Engineer: The target is a STAS domain-containing protein from Klenkia, possibly just one domain of it: MDDDDLPDLDAITSGSITVDGSTLVLAGDVDFALVNAWERSAQAVGDVERIDAERVTFMGSAGITLVIKIARAAEPRTVELVHPSRPALRPLQAMGVDKLLRVTP

The starting design is an 80-residue minibinder: GPAAAEMFEALARGKVSEDELYRRKLEFYLSFIREYEPRQQVDRMVQAARALGGDPELRRRVMEEIDRAYREALRRKRAQ

The two are predicted to dock like this:
């Protein structure tokens, strides 16, 4: 079925997910390719205290699931969502995911 | 509304199934896309989402198509 030799989408994504101490920094286009690459890297998310989404330009459906996973892994601590861009915050608010977080404008 | 907020809090506590999360993603993204995309395209995406049932791999493929349409809808909104 999948005879196509698909390129490694991680190498062509315009977004990034990086760890800076206890802060997970999301930037650019948070799409399926980016989130899949992140999950393949198997990094632990239970230590995350903050998600910085200031530079997010697109928040796809996989990004929403990632944020939910991070929020759940941190329980009983509440993860802070810091300086979320409008593209990041809009789908989170629409689905109520912002209620799982402490949002700092 | 208040019912939606309660359901998302239940999601955080692990009480909301993968099926419910899939339905909520469809509801949000398709409602936005519907404002900026041709009705035929949206109808085809809705039909595809219904036809694929509960297979996780097929659901992922549907959501990838919806993400692409959402990106295009955002571009059209910004062009206004």
């Amino acid at each position: 079925m999948d005879d196509d030799d698909l390129p490694d989408l991680d190498a062509i994504t315009s977004g990034s997910i990086t760890v800076d101490g206890s802060t997970l920094v999301l930037a650019g286009d948070v799409d399926f390719a980016l989130v899949n690459a992140w999950e393949r890297s198997a990094q632990a998310v239970g230590d995350v205290e903050r998600i910085d989404a200031e530079r997010v330009t697109f928040m796809g459906s996989a990004g929403i699931t990632l944020v939910i996973k991070i929020a759940r892994a941190a329980e009983p601590r509440t993860v802070e969502l810091v300086h979320p861009s409008r593209p990041a915050l809009r789908p989170l608010q629409a689905m109520g995911v912002d209620k799982l977080l402490r949002v700092t404008p | 509304g208040p019912a939606a907020a309660e359901m998302f809090e239940a999601l955080a506590r692990g009480k909301v199934s993968e099926d419910e999360l899939y339905r909520r993603k469809l509801e949000f993204y398709l409602s936005f896309i519907r404002e900026y995309e041709p009705r035929q395209q949206v109808d085809r995406m809705v039909q595809a989402a219904r036809a694929l049932g509960g297979d996780p791999e097929l659901r992922r493929r549907v959501m990838e198509e919806i993400d692409r349409a959402y990106r295009e809808a955002l571009r059209r909104k910004r062009a206004q």

What is the site like?

Analyst: It offers the target's aromatic Phe32 and Phe58, nonpolar Ile64, Ile68 and Met95, polar Ser61 and Thr65, and charged residues such as Asp29 and Lys69. The binder meets it with helices 1, 2 and 4. Every structure and binding outcome here comes from computation rather than experiment.

Engineer: Suppose the binder carries A12W and D67S. Does it become a poorer binder?

Analyst: Yes, a far poorer one in the prediction, with no reliable placement on the target. In helix 4, the binder's Asp67 hydrogen-bonds to the backbone and side chain of target Ser61, and serine may be too short to do so. The binder's Ala12, in helix 1, only grazes target Glu75 and Leu100, where tryptophan may not fit. Either mutation could be responsible.

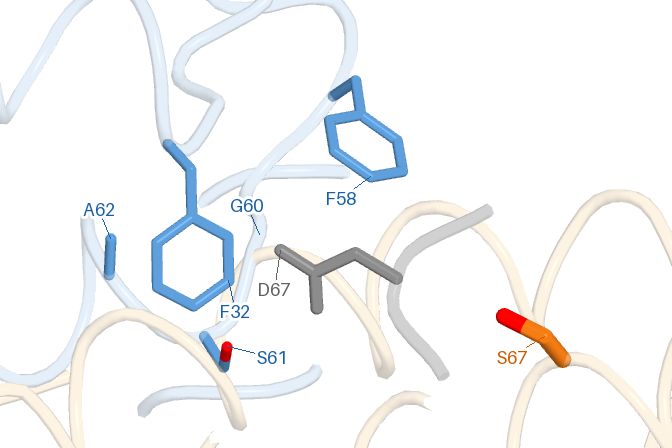
D67S is laid onto the earlier pose, with the old side chain gray, the new one orange, and target residues including Phe32, Gly60 and Ser61 blue. Dashes in these pictures mark polar contacts in a single prediction; the text follows the consensus of the predictions, so the two can differ.

Engineer: Is binding better after K25L, or not?

Analyst: No, it's predicted to be worse. The binder's Lys25, in helix 2, hydrogen-bonds to target Thr65 and the Ser61 backbone. Leucine instead rests against target Ser61, Ile64 and Met95, and the binder shifts. The new packing apparently doesn't repay the lost bonds.

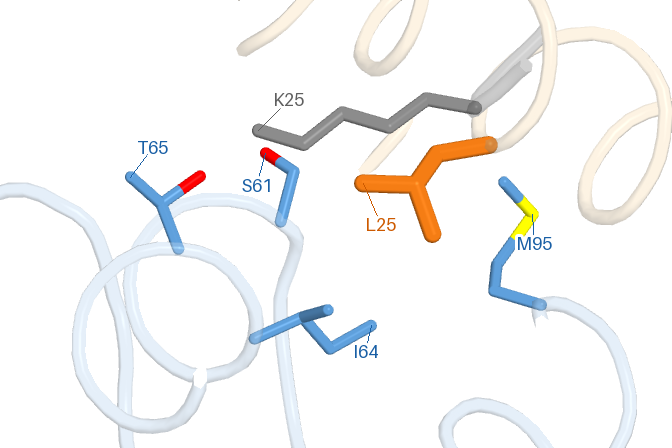
K25L is shown with target Ser61, Ile64, Thr65 and Met95.

Engineer: If we swap in K25D, does the binder hold on any differently?

Analyst: Yes, it's expected to lose much of its hold, and no dependable arrangement emerges. Aspartate probably can't reach lysine's partners, and it puts a negative charge near nonpolar surface. The starting design remains the running best.

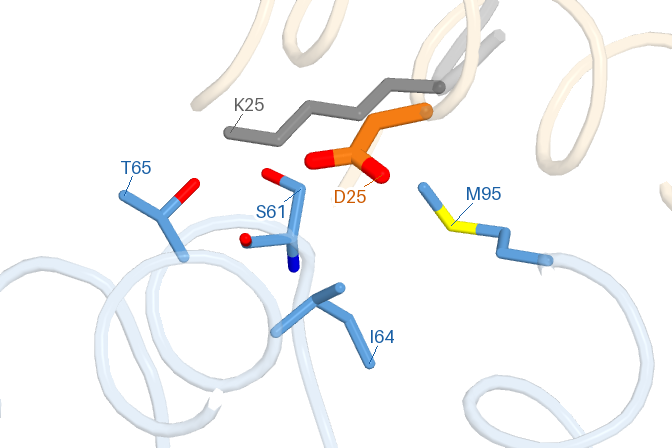
K25D is laid onto the earlier pose beside target Ser61, Ile64, Thr65 and Met95.

Engineer: Say whether K25I with Y29M hurts or helps.

Analyst: It helps predicted binding, and this candidate becomes the running best. The binder's Ile25 meets target Ser61, Ile64 and Met95. One turn along, its Met29 lies against target Gly60 and Ser61, giving up tyrosine's hydrogen bonds to the backbone of target residues 59 to 61. The binder repositions, bringing its Phe8 to target Val97, its Tyr22 to Thr65 and its Ala12 backbone to Arg72, while its Lys77 leaves the like-charged target Arg90. Leucine reaches the same partners as isoleucine yet fares worse, so the gain could reflect side-chain shape, Y29M or both.

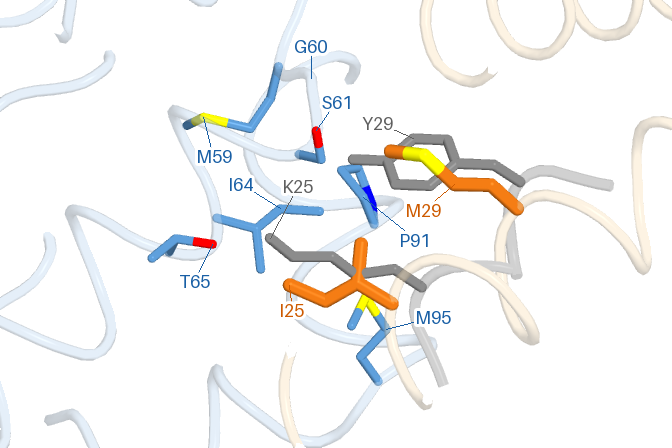
K25I and Y29M appear with target residues including Gly60, Ser61, Ile64 and Met95.

Engineer: Suppose we add R24F. Is the binder poorer?

Analyst: No, it's predicted to be better, and the mutation is carried forward. In helix 2, the binder's Arg24 has no lasting partner, whereas phenylalanine reaches target Met95, whose flexible, sulfur-containing side chain likely suits an aromatic ring. Binder Leu11 also gains packing with target Arg72, and binder Ile25 with target Thr65.

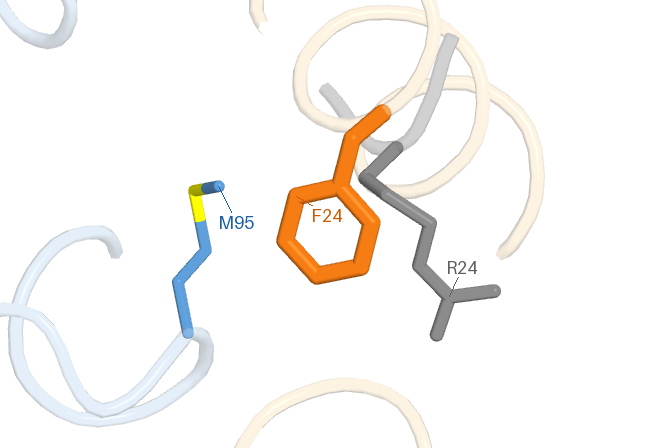
R24F is shown with target Met95.

Engineer: Is binding better after F28G, or not?

Analyst: No, it's computed to be far worse. The binder's Phe28, in helix 2, covers target Ala94 and Met95, while glycine hardly reaches Met95. The pose moves, and binder Glu18 loses its salt bridge to target Lys69. Removing the ring likely leaves a gap, and glycine may also loosen the helix.

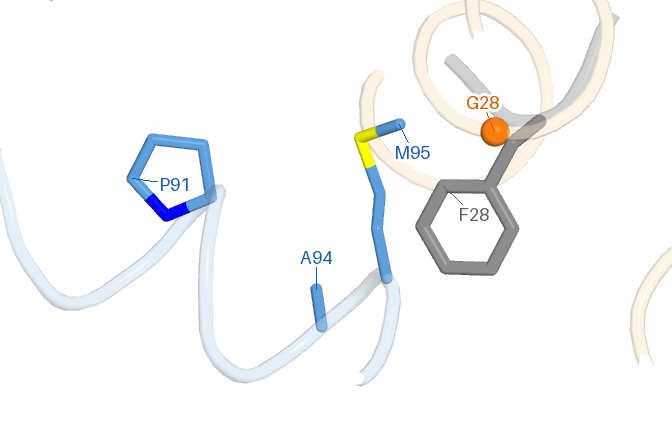
F28G is shown with target Pro91, Ala94 and Met95.

Engineer: Does the I25M candidate hold the target any differently?

Analyst: Yes, its modelled hold is much weaker. Methionine keeps isoleucine's contacts with target Ser61, Ile64 and Met95, but not Thr65. Nearby, binder Leu21 loses target Ile68, and binder Tyr22 loses Thr65. Isoleucine, which branches close to the backbone, may seat helix 2 better than a long, flexible side chain.

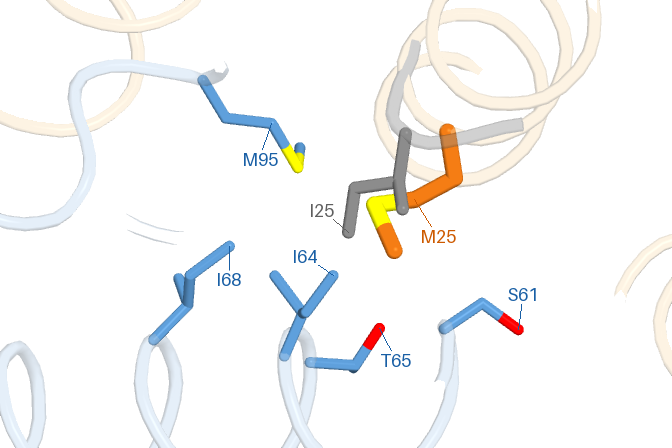
I25M appears among target Ser61, Ile64, Thr65, Ile68 and Met95.

Engineer: Does A4P together with I25M hurt or help?

Analyst: It hurts predicted binding badly, leaving no trustworthy pose. The binder's Ala4 only brushes target Met95, and proline could disturb helix 1. But I25M is already very damaging alone, so proline's share is unclear.

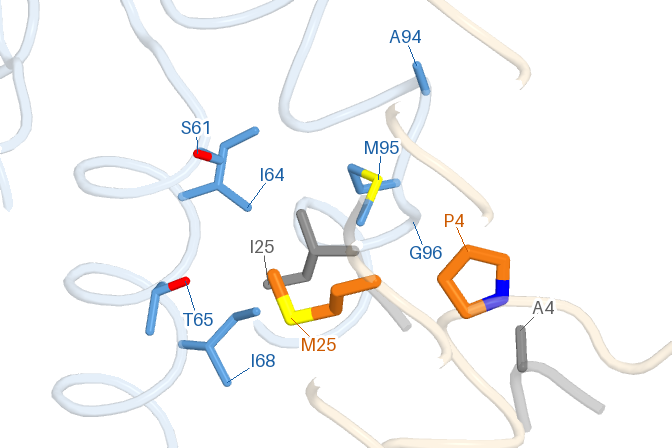
A4P and I25M appear with target residues including Ser61, Ile64, Met95 and Gly96.

Engineer: Suppose E18M and D67Y are present. Is this a poorer binder?

Analyst: Yes, far poorer by prediction, and its placement is uncertain. Methionine can't form binder Glu18's salt bridge with target Lys69. Tyrosine is probably too bulky for binder Asp67's niche against target Gly60 and Ser61. This candidate doesn't separate the two effects.

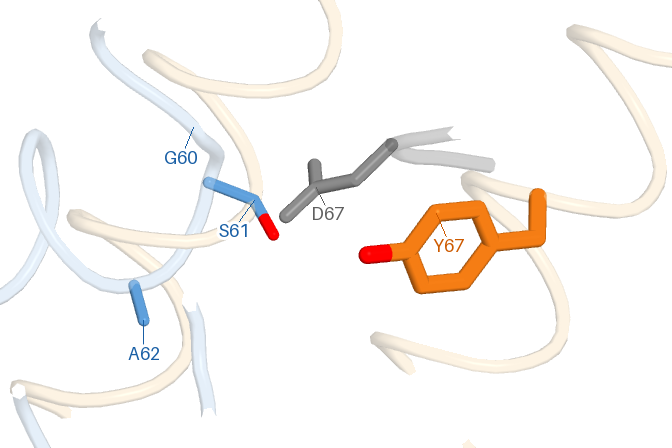
D67Y is laid onto the earlier pose beside target Gly60, Ser61 and Ala62.

Engineer: Is binding better after F8E, or not?

Analyst: Not better; it's predicted to be about the same, so the running best keeps Phe8. That helix 1 ring touches target Ile68, Met95, Gly96, Val97 and Leu100. Glutamate instead forms a salt bridge with target Lys99, while binder Met7 picks up target Met95. These gains may offset the lost packing.

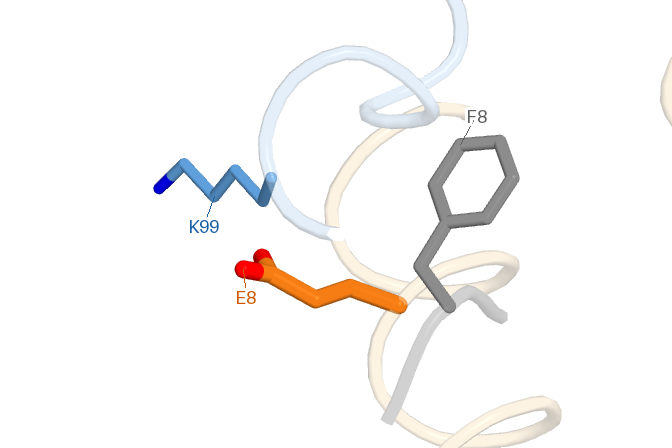
F8E is shown near target Lys99, with the old binder laid onto the new pose.

Engineer: If we swap in E18R, does the hold change?

Analyst: Yes, the expected hold drops sharply, with no convincing bound arrangement. The binder's Glu18, in helix 2, pairs with target Lys69, so arginine presumably turns attraction into repulsion.

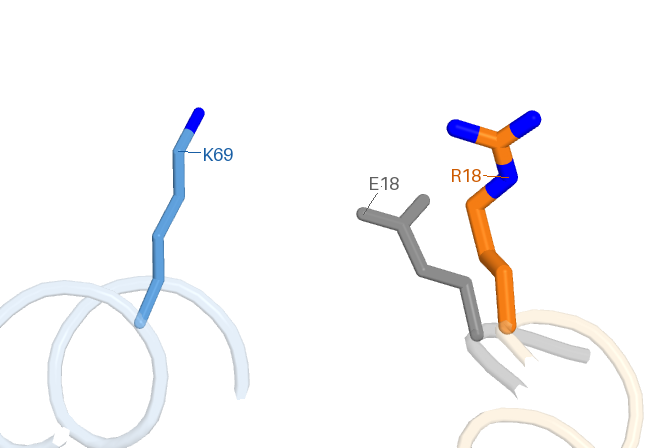
E18R is shown with target Lys69.

Engineer: Say whether M63K hurts or helps.

Analyst: It hurts a great deal, according to the prediction. In helix 4, the binder's Met63 lies against target Phe32, Ser61 and Ala62, and lysine keeps only Phe32. Binder Leu74 and Arg75 pick up target Pro7 and Leu9, but binder Leu11 loses its packing with target Arg72. A charged tip is probably costly among these uncharged neighbours.

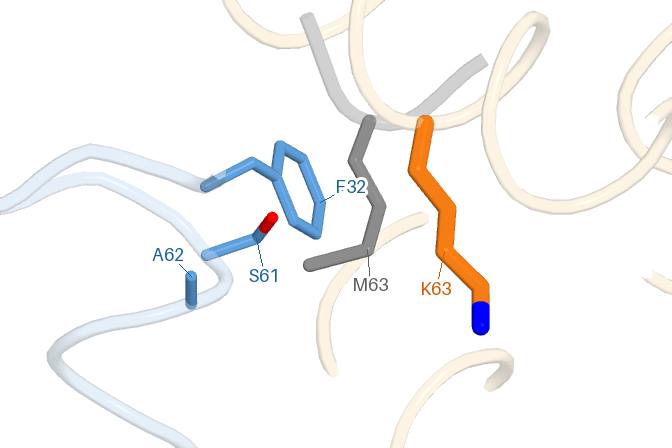
M63K is shown with target Phe32, Ser61 and Ala62.

Engineer: Suppose the binder has E18D. Does it bind more poorly?

Analyst: Yes, its predicted binding is poorer. Aspartate keeps the charge but scarcely reaches target Lys69, and the salt bridge goes, as does binder Leu11's backbone hydrogen bond to target Arg72. Glutamate's extra carbon seems to matter along with its charge.

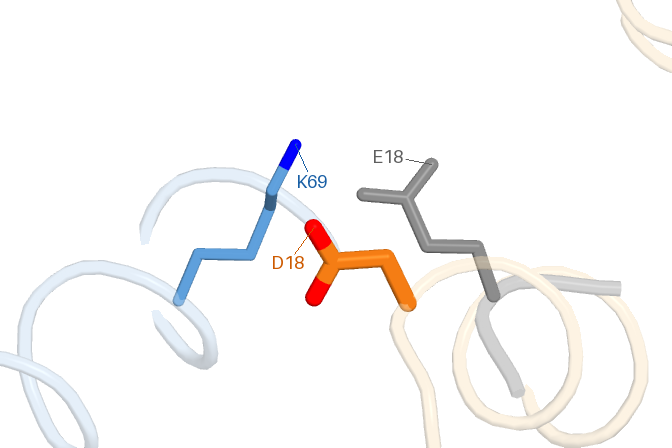
E18D is shown with target Lys69.

Engineer: Is binding better after Y22Q, or not?

Analyst: No, it's modelled as worse. The binder's Tyr22, in helix 2, leans on target Thr65, whereas glutamine finds no lasting partner. The backbone hydrogen bond to target Arg72 passes from binder Leu11 to binder Val16, and binder Met63 loses target Ser61. The broad ring probably supplies a packing surface that a slimmer, polar side chain can't.

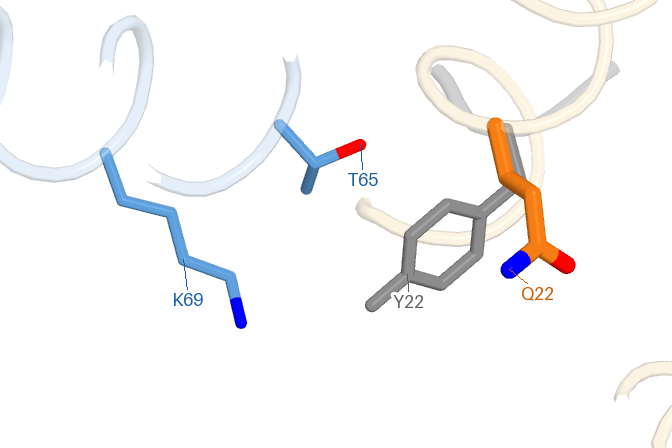
Y22Q is shown with target Thr65 and Lys69.

Engineer: If we swap in R60Q, does the binder hold on any differently?

Analyst: Not really; the predicted hold is about the same, and the running best keeps Arg60. That helix 4 residue rests against target Phe32, and glutamine does too. The contact seems not to depend on a positive charge.

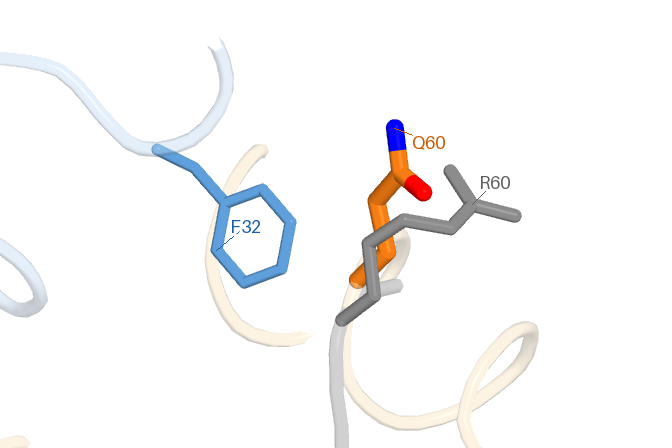
R60Q is shown with target Phe32.

Engineer: Does R60W hurt or help?

Analyst: It hurts computed binding. Tryptophan also meets target Phe32, so the contacts don't explain the drop. Perhaps flexible arginine and glutamine adapt to this spot more easily than a large, rigid ring.

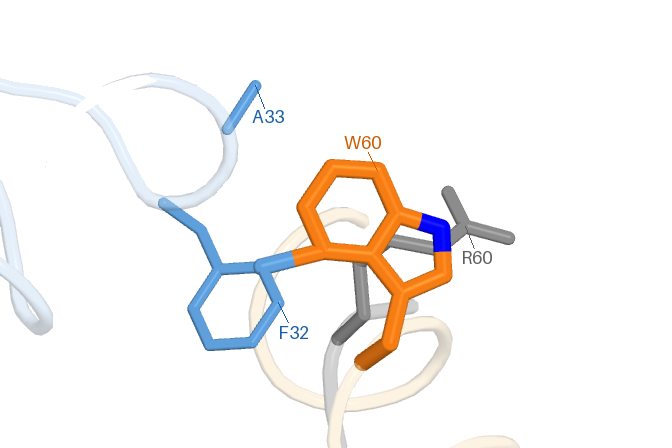
R60W is shown with target Phe32 and Ala33.

Engineer: Suppose we introduce M63L. Is this a poorer binder?

Analyst: No, it's predicted to be a better one, and it becomes the running best. Leucine keeps methionine's contacts with target Phe32 and Ser61 but gives up Ala62. Elsewhere, binder Met7 gains target Ile68 and Met95, although binder Phe24 loses Met95, binder Phe8 loses target Val97, and binder Glu18 comes near the like-charged target Glu39. Such mixed changes offer no clear cause. Leucine may fit beside target Phe32 with less flexibility than methionine and without lysine's charge.

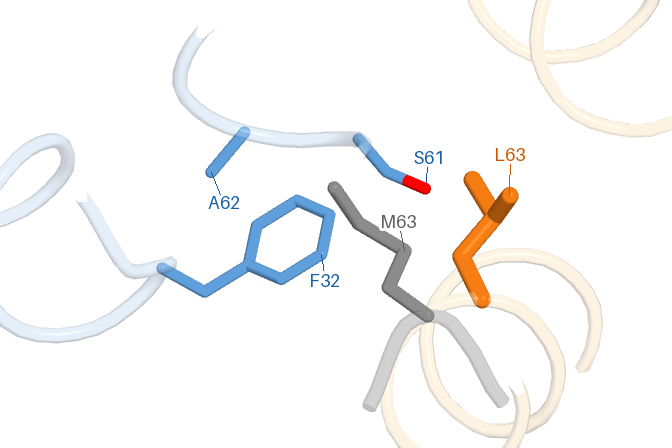
M63L is shown with target Phe32, Ser61 and Ala62.

Engineer: Is binding better after I25M and F28G together, or not?

Analyst: No, it's expected to be worse. The binder's Met25 has the same partners as isoleucine here, target Ser61, Ile64 and Met95, but its Gly28 loses target Ala94 and only skims Met95. Binder Phe24 gains target Ile68 and Met95 while binder Met7 loses both. Each mutation is harmful alone in the previous running best, so both may contribute.

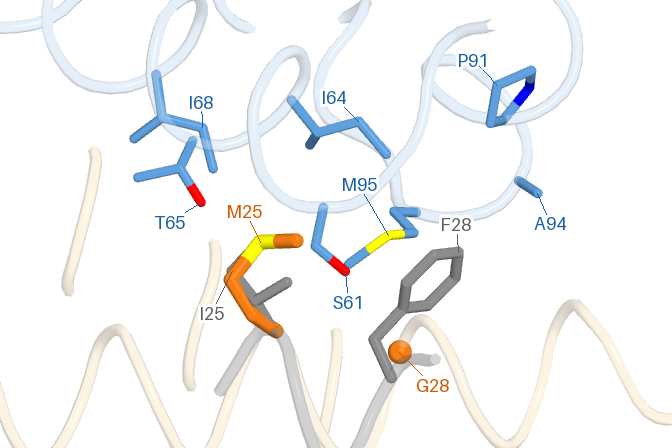
I25M and F28G appear with target residues including Ser61, Ile64, Ala94 and Met95.

Engineer: Which design is best overall?

Analyst: The one carrying R24F, K25I, Y29M and M63L: GPAAAEMFEALARGKVSEDELYRFILEFMLSFIREYEPRQQVDRMVQAARALGGDPELRRRVLEEIDRAYREALRRKRAQ

Its predicted binding is far better than the starting design's, and its interface is modelled with confidence.

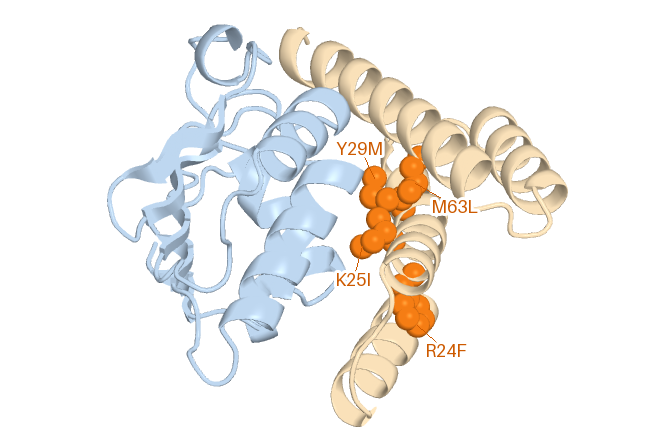
The whole final complex is shown with the target pale blue, the binder pale orange, and the side chains from R24F, K25I, Y29M and M63L as orange spheres.

Engineer: What does this target want from a binder?

Analyst: Along the binder's helix 2, the predictions favor nonpolar side chains of particular shapes. Ile25 sits against target Ser61, Ile64 and Met95, with Met29 a turn away, while Phe28 covers target Ala94 and Met95, and Tyr22 rests on target Thr65. Phenylalanine is preferred to arginine at binder position 24, though its contact with target Met95 doesn't persist in the final design. Binder position 18 appears to need both glutamate's charge and its reach to pair with target Lys69.

On helix 4, they favor leucine at position 63 beside target Phe32. Binder Asp67, hydrogen-bonded to target Ser61, looks worth keeping, though it is only ever changed alongside another residue. Binder Tyr70, Arg71 and Leu74 also gather around target Phe58, but no candidate probes them. There is some latitude at binder position 8, which accepts glutamate, and at 60, which accepts glutamine.

The predictions argue against aspartate, methionine or a lone change to leucine at binder position 25, glycine at 28, glutamine at 22, arginine or aspartate at 18, lysine at 63 and tryptophan at 60. At this site, length and branching seem to matter as well as charge and polarity.